Engineer: The target is a bacterial carrier domain-containing protein: MKISADQIREIIYESINEINSFFNKDKQLGIKEETVLYGQDSRLDSLGLVNLIVEVEQRLTDKLNLNIDLTDEKALSQNQSPFLTVKSLCDYIYNHQNQQTPE

The starting binder is a nanobody, numbered sequentially along its chain: EVQLQESGGGLVQAGGSLRLSCAASGSTSRIWEMGWYRQAPGKQREVVAVIISGVGIVYVDSVKGRFTISRDNAKNTVYLQMNSLKPEDTAVYYCNVIQISSGVTQEWGKGTLVTVSS

The predicted pose of the binder on its target:
């Protein structure tokens, strides 16, 4: 069973919606690929980011049976942070779930 | 449960240097963030320098080029080298750790006072 980028993106959006329920409207994150998660323009601090990431991990496991560690130090060696935008996070998850998938 | 022990604070002349250290002991799980925050009198606690897994090192603009954070993973210890200290750096400096286990937890040290005199 292959997990598509669309399915992963929907999980990220669901996780953002969950996090947004704790914020005032002026601090809520947008539900779009270009939404900045962590950076100069982001509305998340480090604690907010890690809460979002843990929520994404849990939903990937619960809904898609995908077990991926998004808090692994290996992300520190990447050329670009996977946590910059929704798109970069989605691409990271997609690319790391398909390694060595048997057919 | 993790416990944080800070050291290295004190009184220093402007232009001087201090090195803070913070050792995490006890039951340590996967560390997401470890680093330093500060709170000056009458101000809110602010980030100074943190090491964040997956992101890297983050400094507040006012300390860039003067402060350097480092971590010794074998000792679960983070250090803050503070050079070219200014009176405006006077604050209580708090060590912080964010960990991931069954959930996300954040722990704070008791703080160490840094006073920079002119």
């Amino acid at each position: 069973m292959k997990i598509s980028a669309d399915q992963i993106r929907e999980i990220i959006y669901e996780s953002i919606n969950e996090i947004n329920s704790f914020f005032n409207k002026d601090k809520q994150l947008g539900i779009k690929e270009e939404t900045v998660l962590y950076g100069q323009d982001s509305r998340l601090d480090s604690l907010g980011l890690v809460n979002l990431i843990v929520e994404v991990e849990q939903r990937l496991t619960d809904k898609l049976n995908l077990n991926i560690d998004l808090t692994d130090e290996k992300a520190l060696s990447q050329n670009q942070s996977p946590f910059l935008t929704v798109k970069s996070l989605c691409d990271y998850i997609y690319n790391h779930q398909n390694q060595q998938t048997p057919e | 449960e993790v416990q944080l022990q800070e050291s290295g604070g004190g009184l220093v002349q402007a232009g001087g240097s201090l090195r803070l250290s913070c050792a995490a002991s006890g039951s340590t799980s996967r560390i997401w963030e470890m680093g330093w925050y500060r709170q000056a009198p009458g101000k809110q606690r602010e980030v100074v320098a943190v090491i964040i897994s997956g992101v890297g090192i983050v400094y507040v603009d006012s300390v860039k080029g003067r402060f350097t954070i480092s971590r010794d993973n074998a000792k679960n210890t983070v250090y803050l080298q503070m050079n070219s200290l200014k009176p405006e750096d006077t604050a209580v400096y708090y060590c912080n750790v964010i960990q991931i286990s069954s959930g996300v937890t954040q722990e704070w040290g008791k703080g160490t006072l840094v006073t920079v005199s002119s």

What does the site look like?

Analyst: The target presents helical residues, including S46, L47, L49, V50 and E73, alongside loop residues such as Y38, T71 and F83. In the binder's CDR1, R30 pairs with target D69, while W32 and E33 hydrogen-bond to target S46. CDR2 rests against target Y38, and CDR3 against target L47 and V50. All structures and binding effects here are predictions; none is measured.

Engineer: Each round builds on the best binder so far, the working design. What is your verdict on S53H in CDR2: a help, a hindrance, or neither?

Analyst: Neither, by prediction. Serine only grazes the target, while histidine hydrogen-bonds to the backbone of target T71 and D72 and lies against T71 and L76. Those additions bring no clear benefit, so serine stays.

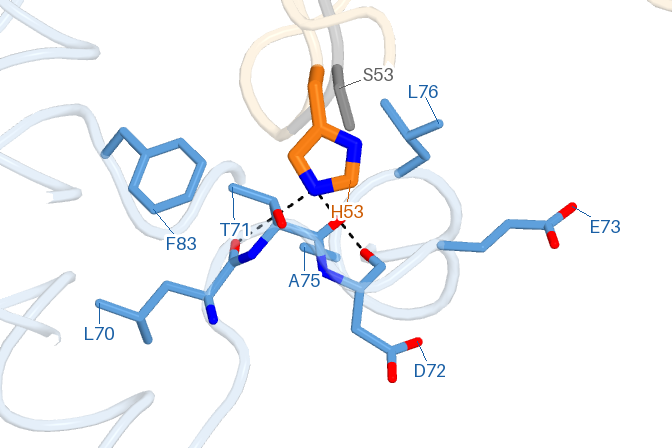
S53H beside target T71, D72 and L76, with the old side chain gray, the new one orange and target residues blue. Here and below, any dashes link polar atoms that lie close in one sampled model; the description keeps to bonds found in a majority of the models.

Engineer: Does I52T in CDR2 improve the fit with the target?

Analyst: No, predicted binding worsens. Isoleucine packs against target Y38, which the smaller, polar threonine hardly reaches. The aromatic ring probably favors a hydrocarbon partner, and we keep isoleucine.

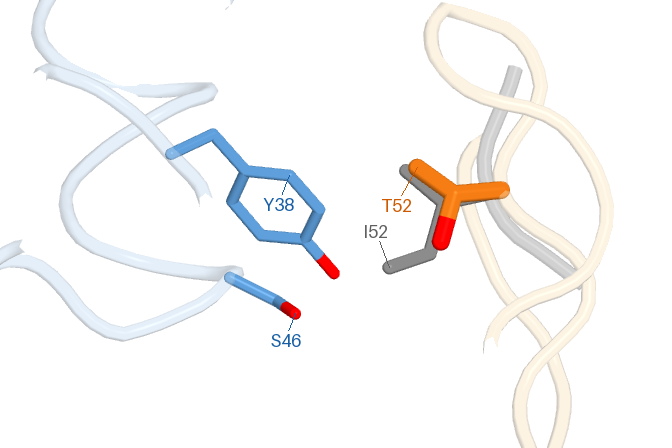
I52T with target Y38 and S46.

Engineer: Could W32V in CDR1 give the binder a tighter hold?

Analyst: Yes, a tighter hold is predicted. Tryptophan hydrogen-bonds to target S46 and covers L49, V50, T71 and F83; valine keeps only V50. However, binder R30 gains a salt bridge to target E57, and binder I98 and V104 gain packing on target V50 and N51. The smaller residue may let its neighbors settle closer. W32V enters the working design.

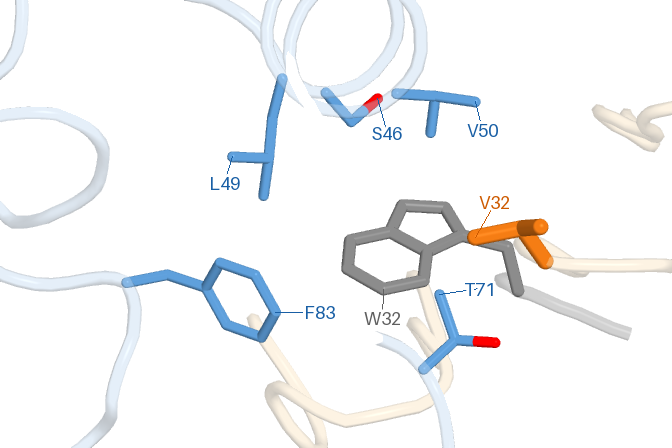
W32V with target S46, L49, V50, T71 and F83.

Engineer: How do you judge V55I in CDR2?

Analyst: A predicted hindrance. Valine touches target Y38 and F83; isoleucine keeps Y38 but trades F83 for L49 and L84. Both sets of partners suit a nonpolar side chain, so the contacts leave the decline unexplained. Valine stays.

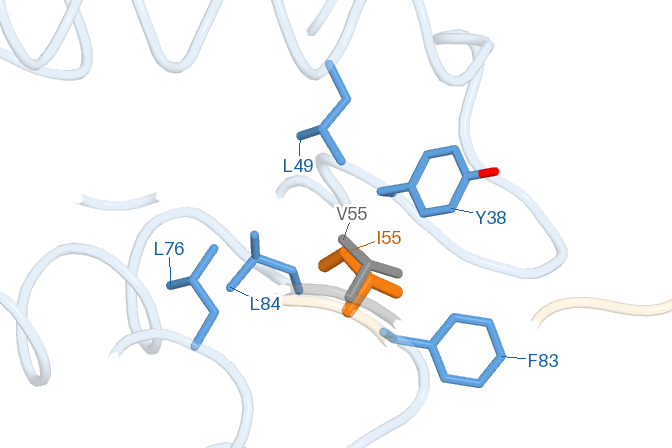
V55I among target Y38, L49, F83 and L84.

Engineer: Does S53P in CDR2 make the surfaces more complementary?

Analyst: No, modelled binding worsens. Proline packs against target T71, which serine only brushes, and binder G54 gains a backbone hydrogen bond to target S81. Proline also restricts the backbone, perhaps awkwardly in this setting. We keep serine.

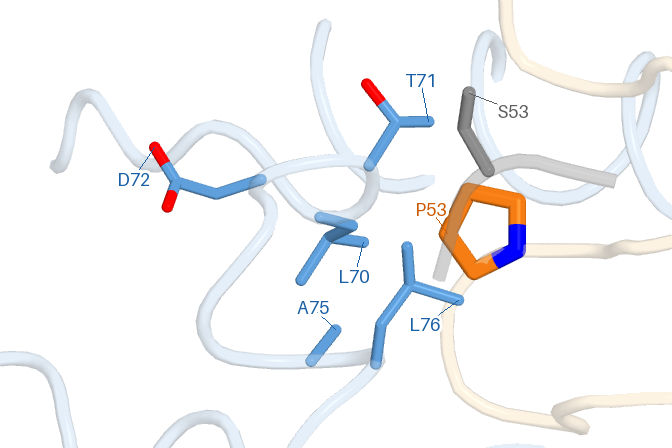
S53P near target T71, D72 and L76.

Engineer: Could G54L, next along CDR2, tighten the hold?

Analyst: No, expect a looser hold. Glycine makes little contact, whereas leucine reaches target I53, L70, A75, L84, L89 and Y92. Binder V55 loses target F83, though, and binder V104 loses target N51. Accommodating leucine may disturb the surrounding fit, and glycine stays.

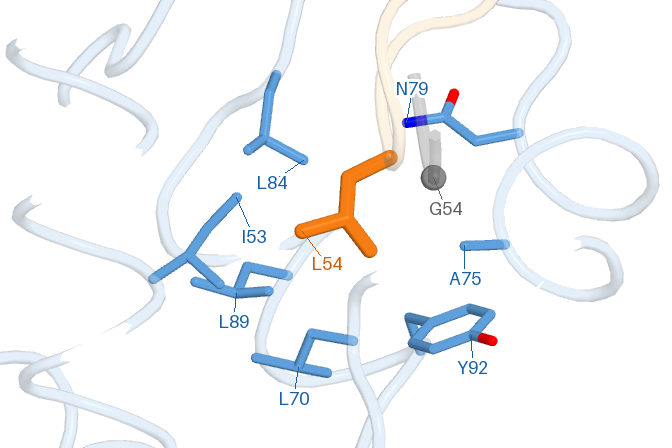
G54L with target I53, L70, A75 and Y92, the old binder laid onto the new pose.

Engineer: Is V104I in CDR3 a help, a hindrance, or neither?

Analyst: A hindrance, in the prediction. Isoleucine adds a carbon but meets the same target residues as valine: V50, N51 and V54. The contacts offer no explanation, and valine remains.

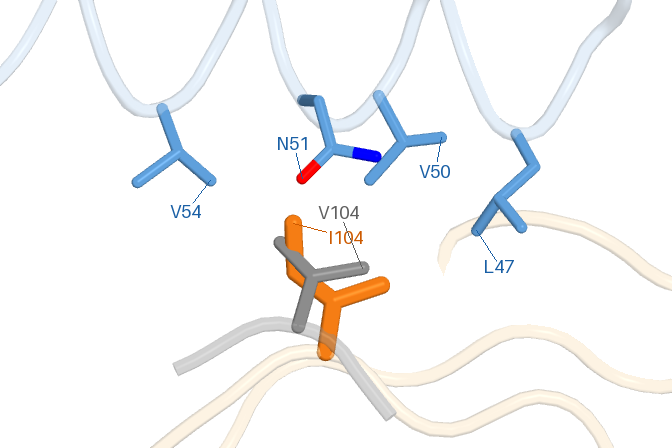
V104I against target V50, N51 and V54.

Engineer: Does I100L in CDR3 improve the fit?

Analyst: No, predicted binding worsens sharply. Isoleucine touches target V50 and V54, leucine only V54, and binder R30 loses its salt bridge to target E57. The two side chains are isomers, so the position of the branch probably matters against this helix. We keep isoleucine.

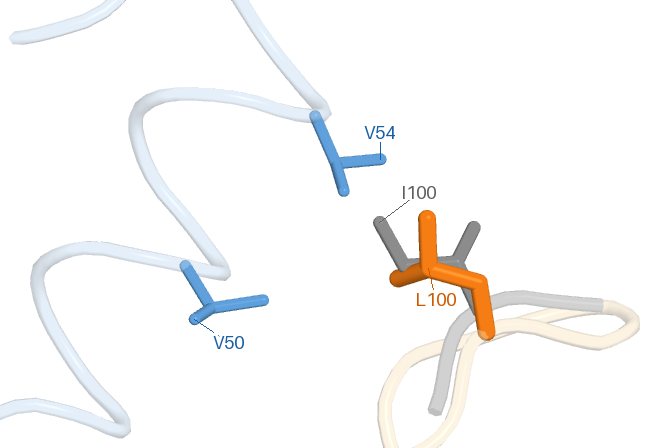
I100L with target V50 and V54.

Engineer: Could E33A in CDR1, S53V in CDR2 and Q106V in CDR3 together give a tighter hold?

Analyst: No, the computed hold is far looser, with no reliable pose. Beforehand, E33 hydrogen-bonds to target S46, while S53 and Q106 scarcely contact the target. Alanine cannot supply that bond, but no single replacement can be blamed. None is kept.

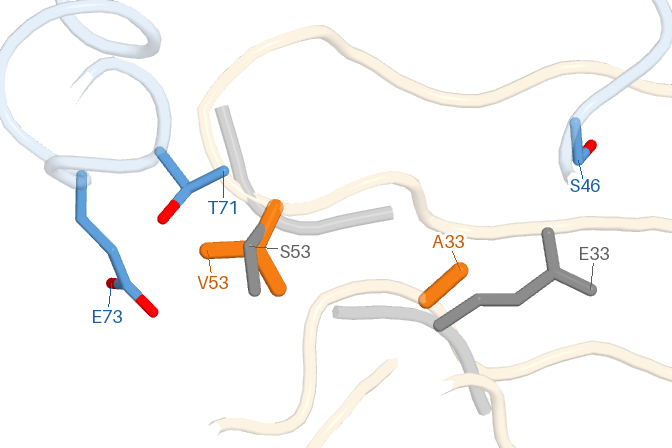
S53V and E33A with target S46, T71 and E73.

Engineer: What is your verdict on combining V32W in CDR1 with S53P and V55I in CDR2?

Analyst: A large predicted help. The pose shifts, and where valine touched only target V50, tryptophan also covers T71, E73, L76 and F83. Proline packs against target E73. Isoleucine leaves target Y38 to lie against L49, F83 and L84, its backbone bonding to S81. Binder G54 gains a backbone hydrogen bond with target F83, while binder R30 loses its salt bridges.

Engineer: How does that compare with those residues on their own?

Analyst: Proline and isoleucine each weaken predicted binding alongside V32, and valine earlier outperforms tryptophan. I infer that these residues depend on one another, perhaps through the shifted pose. All three enter the working design.

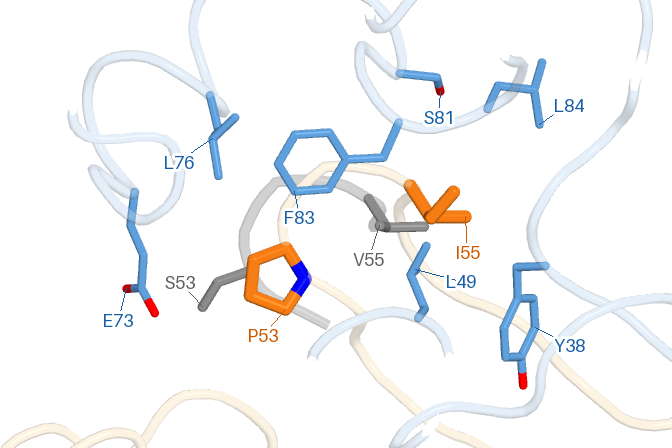
V55I and S53P with target L49, E73, F83 and L84, the old binder laid onto the new pose.

Engineer: Do R30N and E33W in CDR1, with P53D in CDR2, improve complementarity?

Analyst: No, predicted binding falls steeply and no pose is dependable. The replacements remove the arginine bonded to target T71 and the glutamate bonded to target S46. Aspartate could also repel target E73, where proline sits. These possibilities cannot be separated, and the set is dropped.

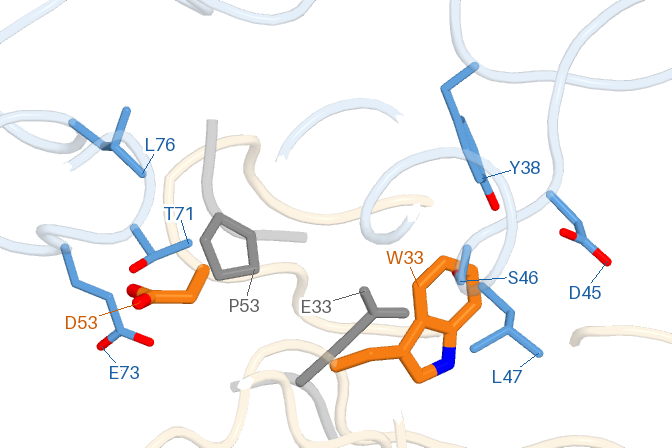
P53D and E33W with target S46, T71 and E73, the variant laid onto the earlier design's pose.

Engineer: Could R30S and W32R in CDR1, plus I52Y in CDR2, strengthen the hold?

Analyst: No, a much looser hold is expected, without a trustworthy pose. Serine lacks arginine's reach toward target T71, W32R brings charge to the position covering target V50 and F83, and tyrosine adds bulk beside target Y38. Any might contribute, and none is kept.

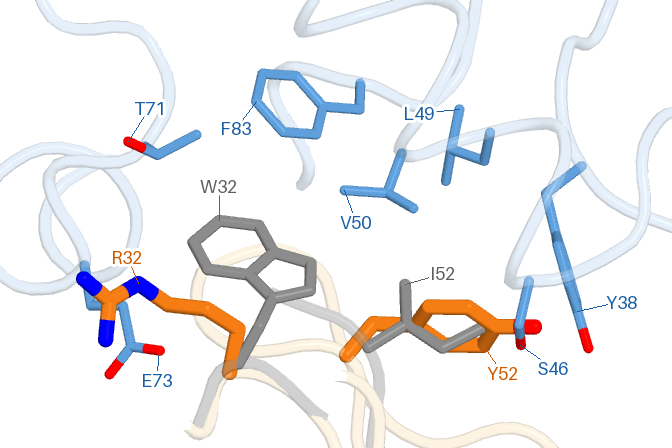
W32R and I52Y with target Y38, V50 and F83, the variant laid onto the earlier design's pose.

Engineer: Does I98W in CDR3 help or hinder?

Analyst: It hinders greatly in the model. Isoleucine rests on target S46; tryptophan meets L47 instead, and the pose shifts. Binder R30 regains its salt bridges, but binder W32 loses target E73 and L76, and binder P53 loses E73. The large ring probably displaces that packing, so isoleucine stays.

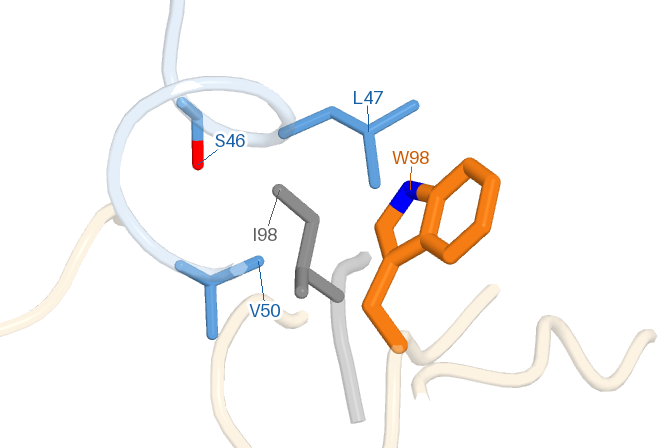
I98W with target S46, L47 and V50.

Engineer: Do R30E and E33L in CDR1, with P53I in CDR2, make a better match?

Analyst: No, computed binding is far worse. Glutamate gives up arginine's hydrogen bonds to target T71, leucine touches target S46 without bonding to it, and isoleucine takes over proline's contact with target E73. The pose shifts, pulling binder W32 off target E73 and L76. The lost hydrogen bonds may matter, though none is tested alone. We keep none of the replacements.

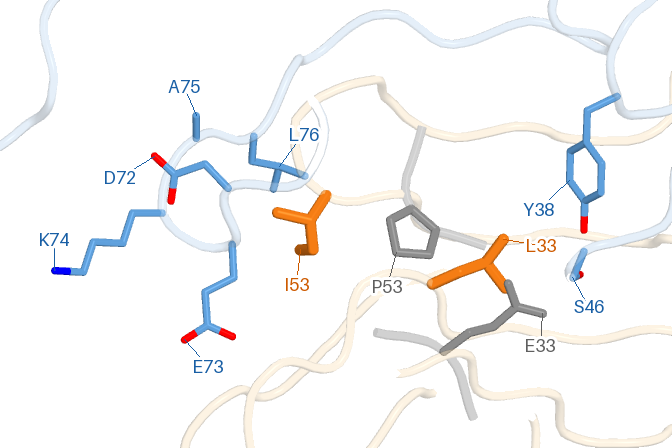
P53I and E33L with target S46, E73 and L76.

Engineer: Could P53L, G54F and I55M, all in CDR2, grip more tightly?

Analyst: No, the predicted grip loosens. Leucine loses proline's contact with target E73. Phenylalanine packs against target L76 and F83, replacing glycine's backbone bond to F83. Methionine touches target Y38 and F83 but misses isoleucine's L49, L84 and S81. Added bulk seems a poor trade for the existing loop fit, which we retain.

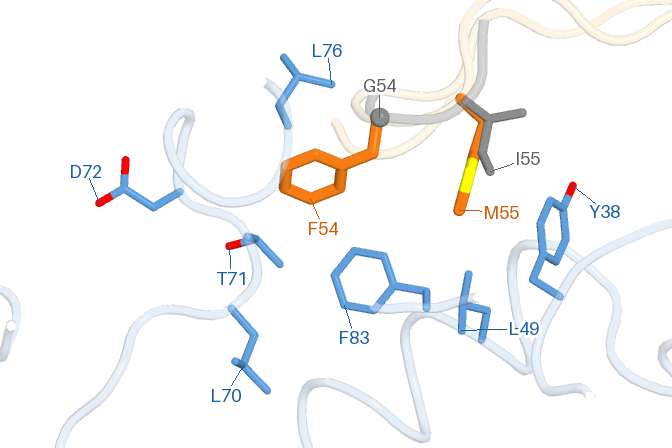
G54F and I55M with target Y38, L76 and F83, the old binder laid onto the new pose.

Engineer: What is the verdict on I55F in CDR2 by itself?

Analyst: A large predicted hindrance. Phenylalanine touches only target Y38, abandoning L49, F83, L84 and the backbone bond to S81. Binder G54 also loses its bond with target F83. The rigid ring apparently cannot reproduce isoleucine's fit, so isoleucine stays.

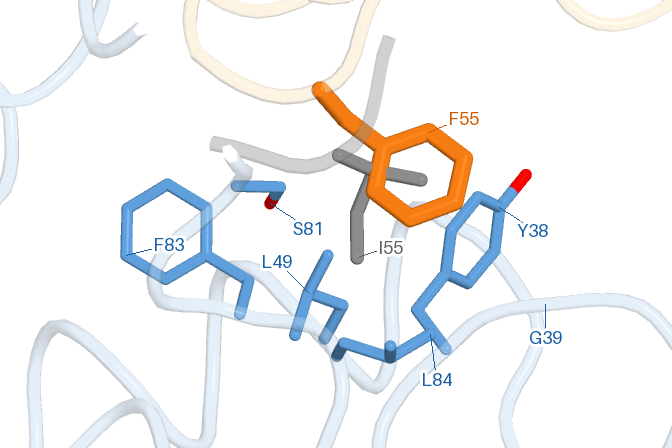
I55F with target Y38, L49, S81, F83 and L84.

Engineer: Does G54Y in CDR2 improve complementarity?

Analyst: No, modelled binding is about unchanged. In place of glycine's backbone bond with target F83, tyrosine bonds to the backbone of target D69, D72 and Q78 and packs widely, including against L70, F83 and Y92. However, binder I55 loses target L49 and S81, and binder W32 loses target L76. Gains and losses may cancel, and glycine stays.

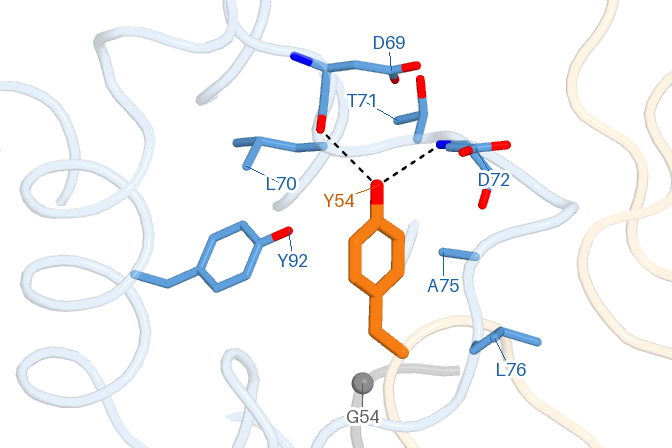
G54Y among target D69, L70, D72 and Y92.

Engineer: Could G54L, I55F and I57T in CDR2 give a tighter hold?

Analyst: No, a looser one is predicted. Leucine exchanges glycine's backbone bond for packing on target T71, E73 and L76. Phenylalanine meets target Y38, L49 and F83 but lacks isoleucine's L84 and S81 contacts. Binder position 57 has no lasting contact either way. The pose shifts and binder W32 loses target E73 and L76, which may explain the decline. The set is dropped.

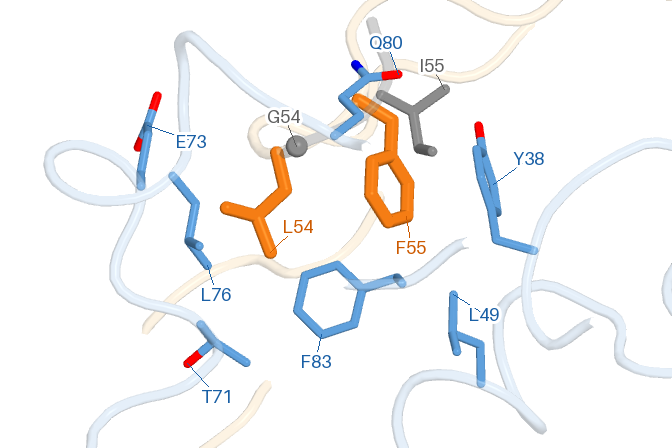
I55F and G54L with target Y38, L49, E73 and F83, the old binder laid onto the new pose.

Engineer: Do W32I in CDR1, I52Y in CDR2 and I98F in CDR3 together help or hinder?

Analyst: They hinder severely, by prediction, leaving no credible pose. Tryptophan's broad cover of the target gives way to a smaller side chain, while rings replace the isoleucines against target Y38 and S46. Their individual effects are unresolved, and none is kept.

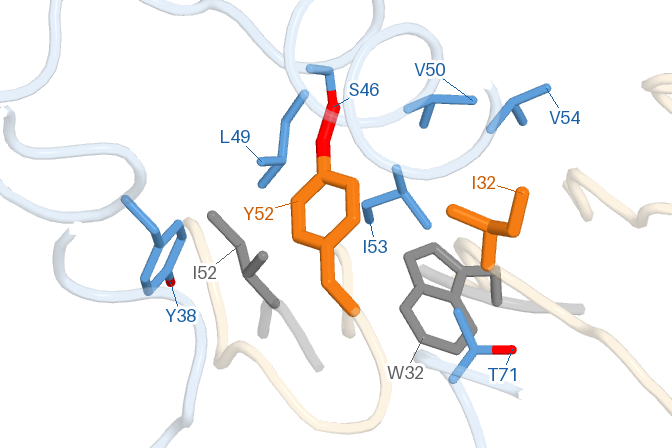
W32I and I52Y with target Y38, S46, V50 and T71.

Engineer: Which design comes out best overall?

Analyst: The starting nanobody with S53P and V55I, and W32 restored. Its modelled interface is confident, and its predicted binding is far better than at the start: EVQLQESGGGLVQAGGSLRLSCAASGSTSRIWEMGWYRQAPGKQREVVAVIIPGIGIVYVDSVKGRFTISRDNAKNTVYLQMNSLKPEDTAVYYCNVIQISSGVTQEWGKGTLVTVSS

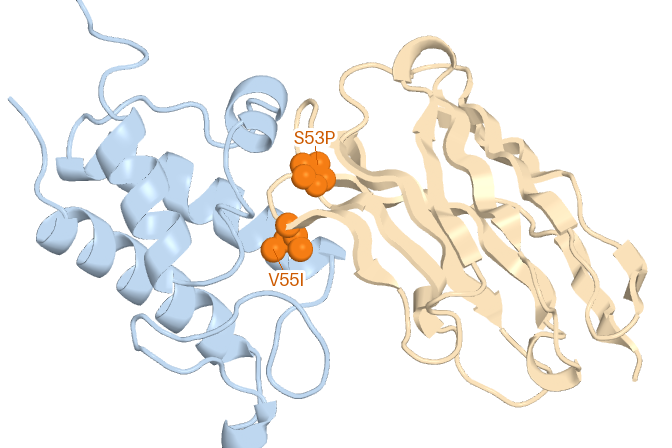
The final complex, with the target pale blue, the binder pale orange and side chains differing from the start as orange spheres.

Engineer: So what does this target want from a binder?

Analyst: The predictions favor a broad aromatic at binder position 32, spanning target V50, T71, E73, L76 and F83, provided it comes with proline at 53 and isoleucine at 55. That isoleucine fits against target L49, F83 and L84. Between them, binder G54 bonds through its backbone to target F83; tyrosine is tolerated there without a gain.

They also favor branched aliphatic side chains: binder I52 against target Y38, I98 against target S46, and I100 and V104 against target V50. Binder R30 and E33 supply hydrogen bonds to target T71 and S46, although their value is tested only in groups.

The predictions argue against threonine at binder position 52, phenylalanine at 55, tryptophan at 98, and even the conservative I100L and V104I. Extra contacts at one position are not enough: the favored side chains are those that let their neighbors keep their fit.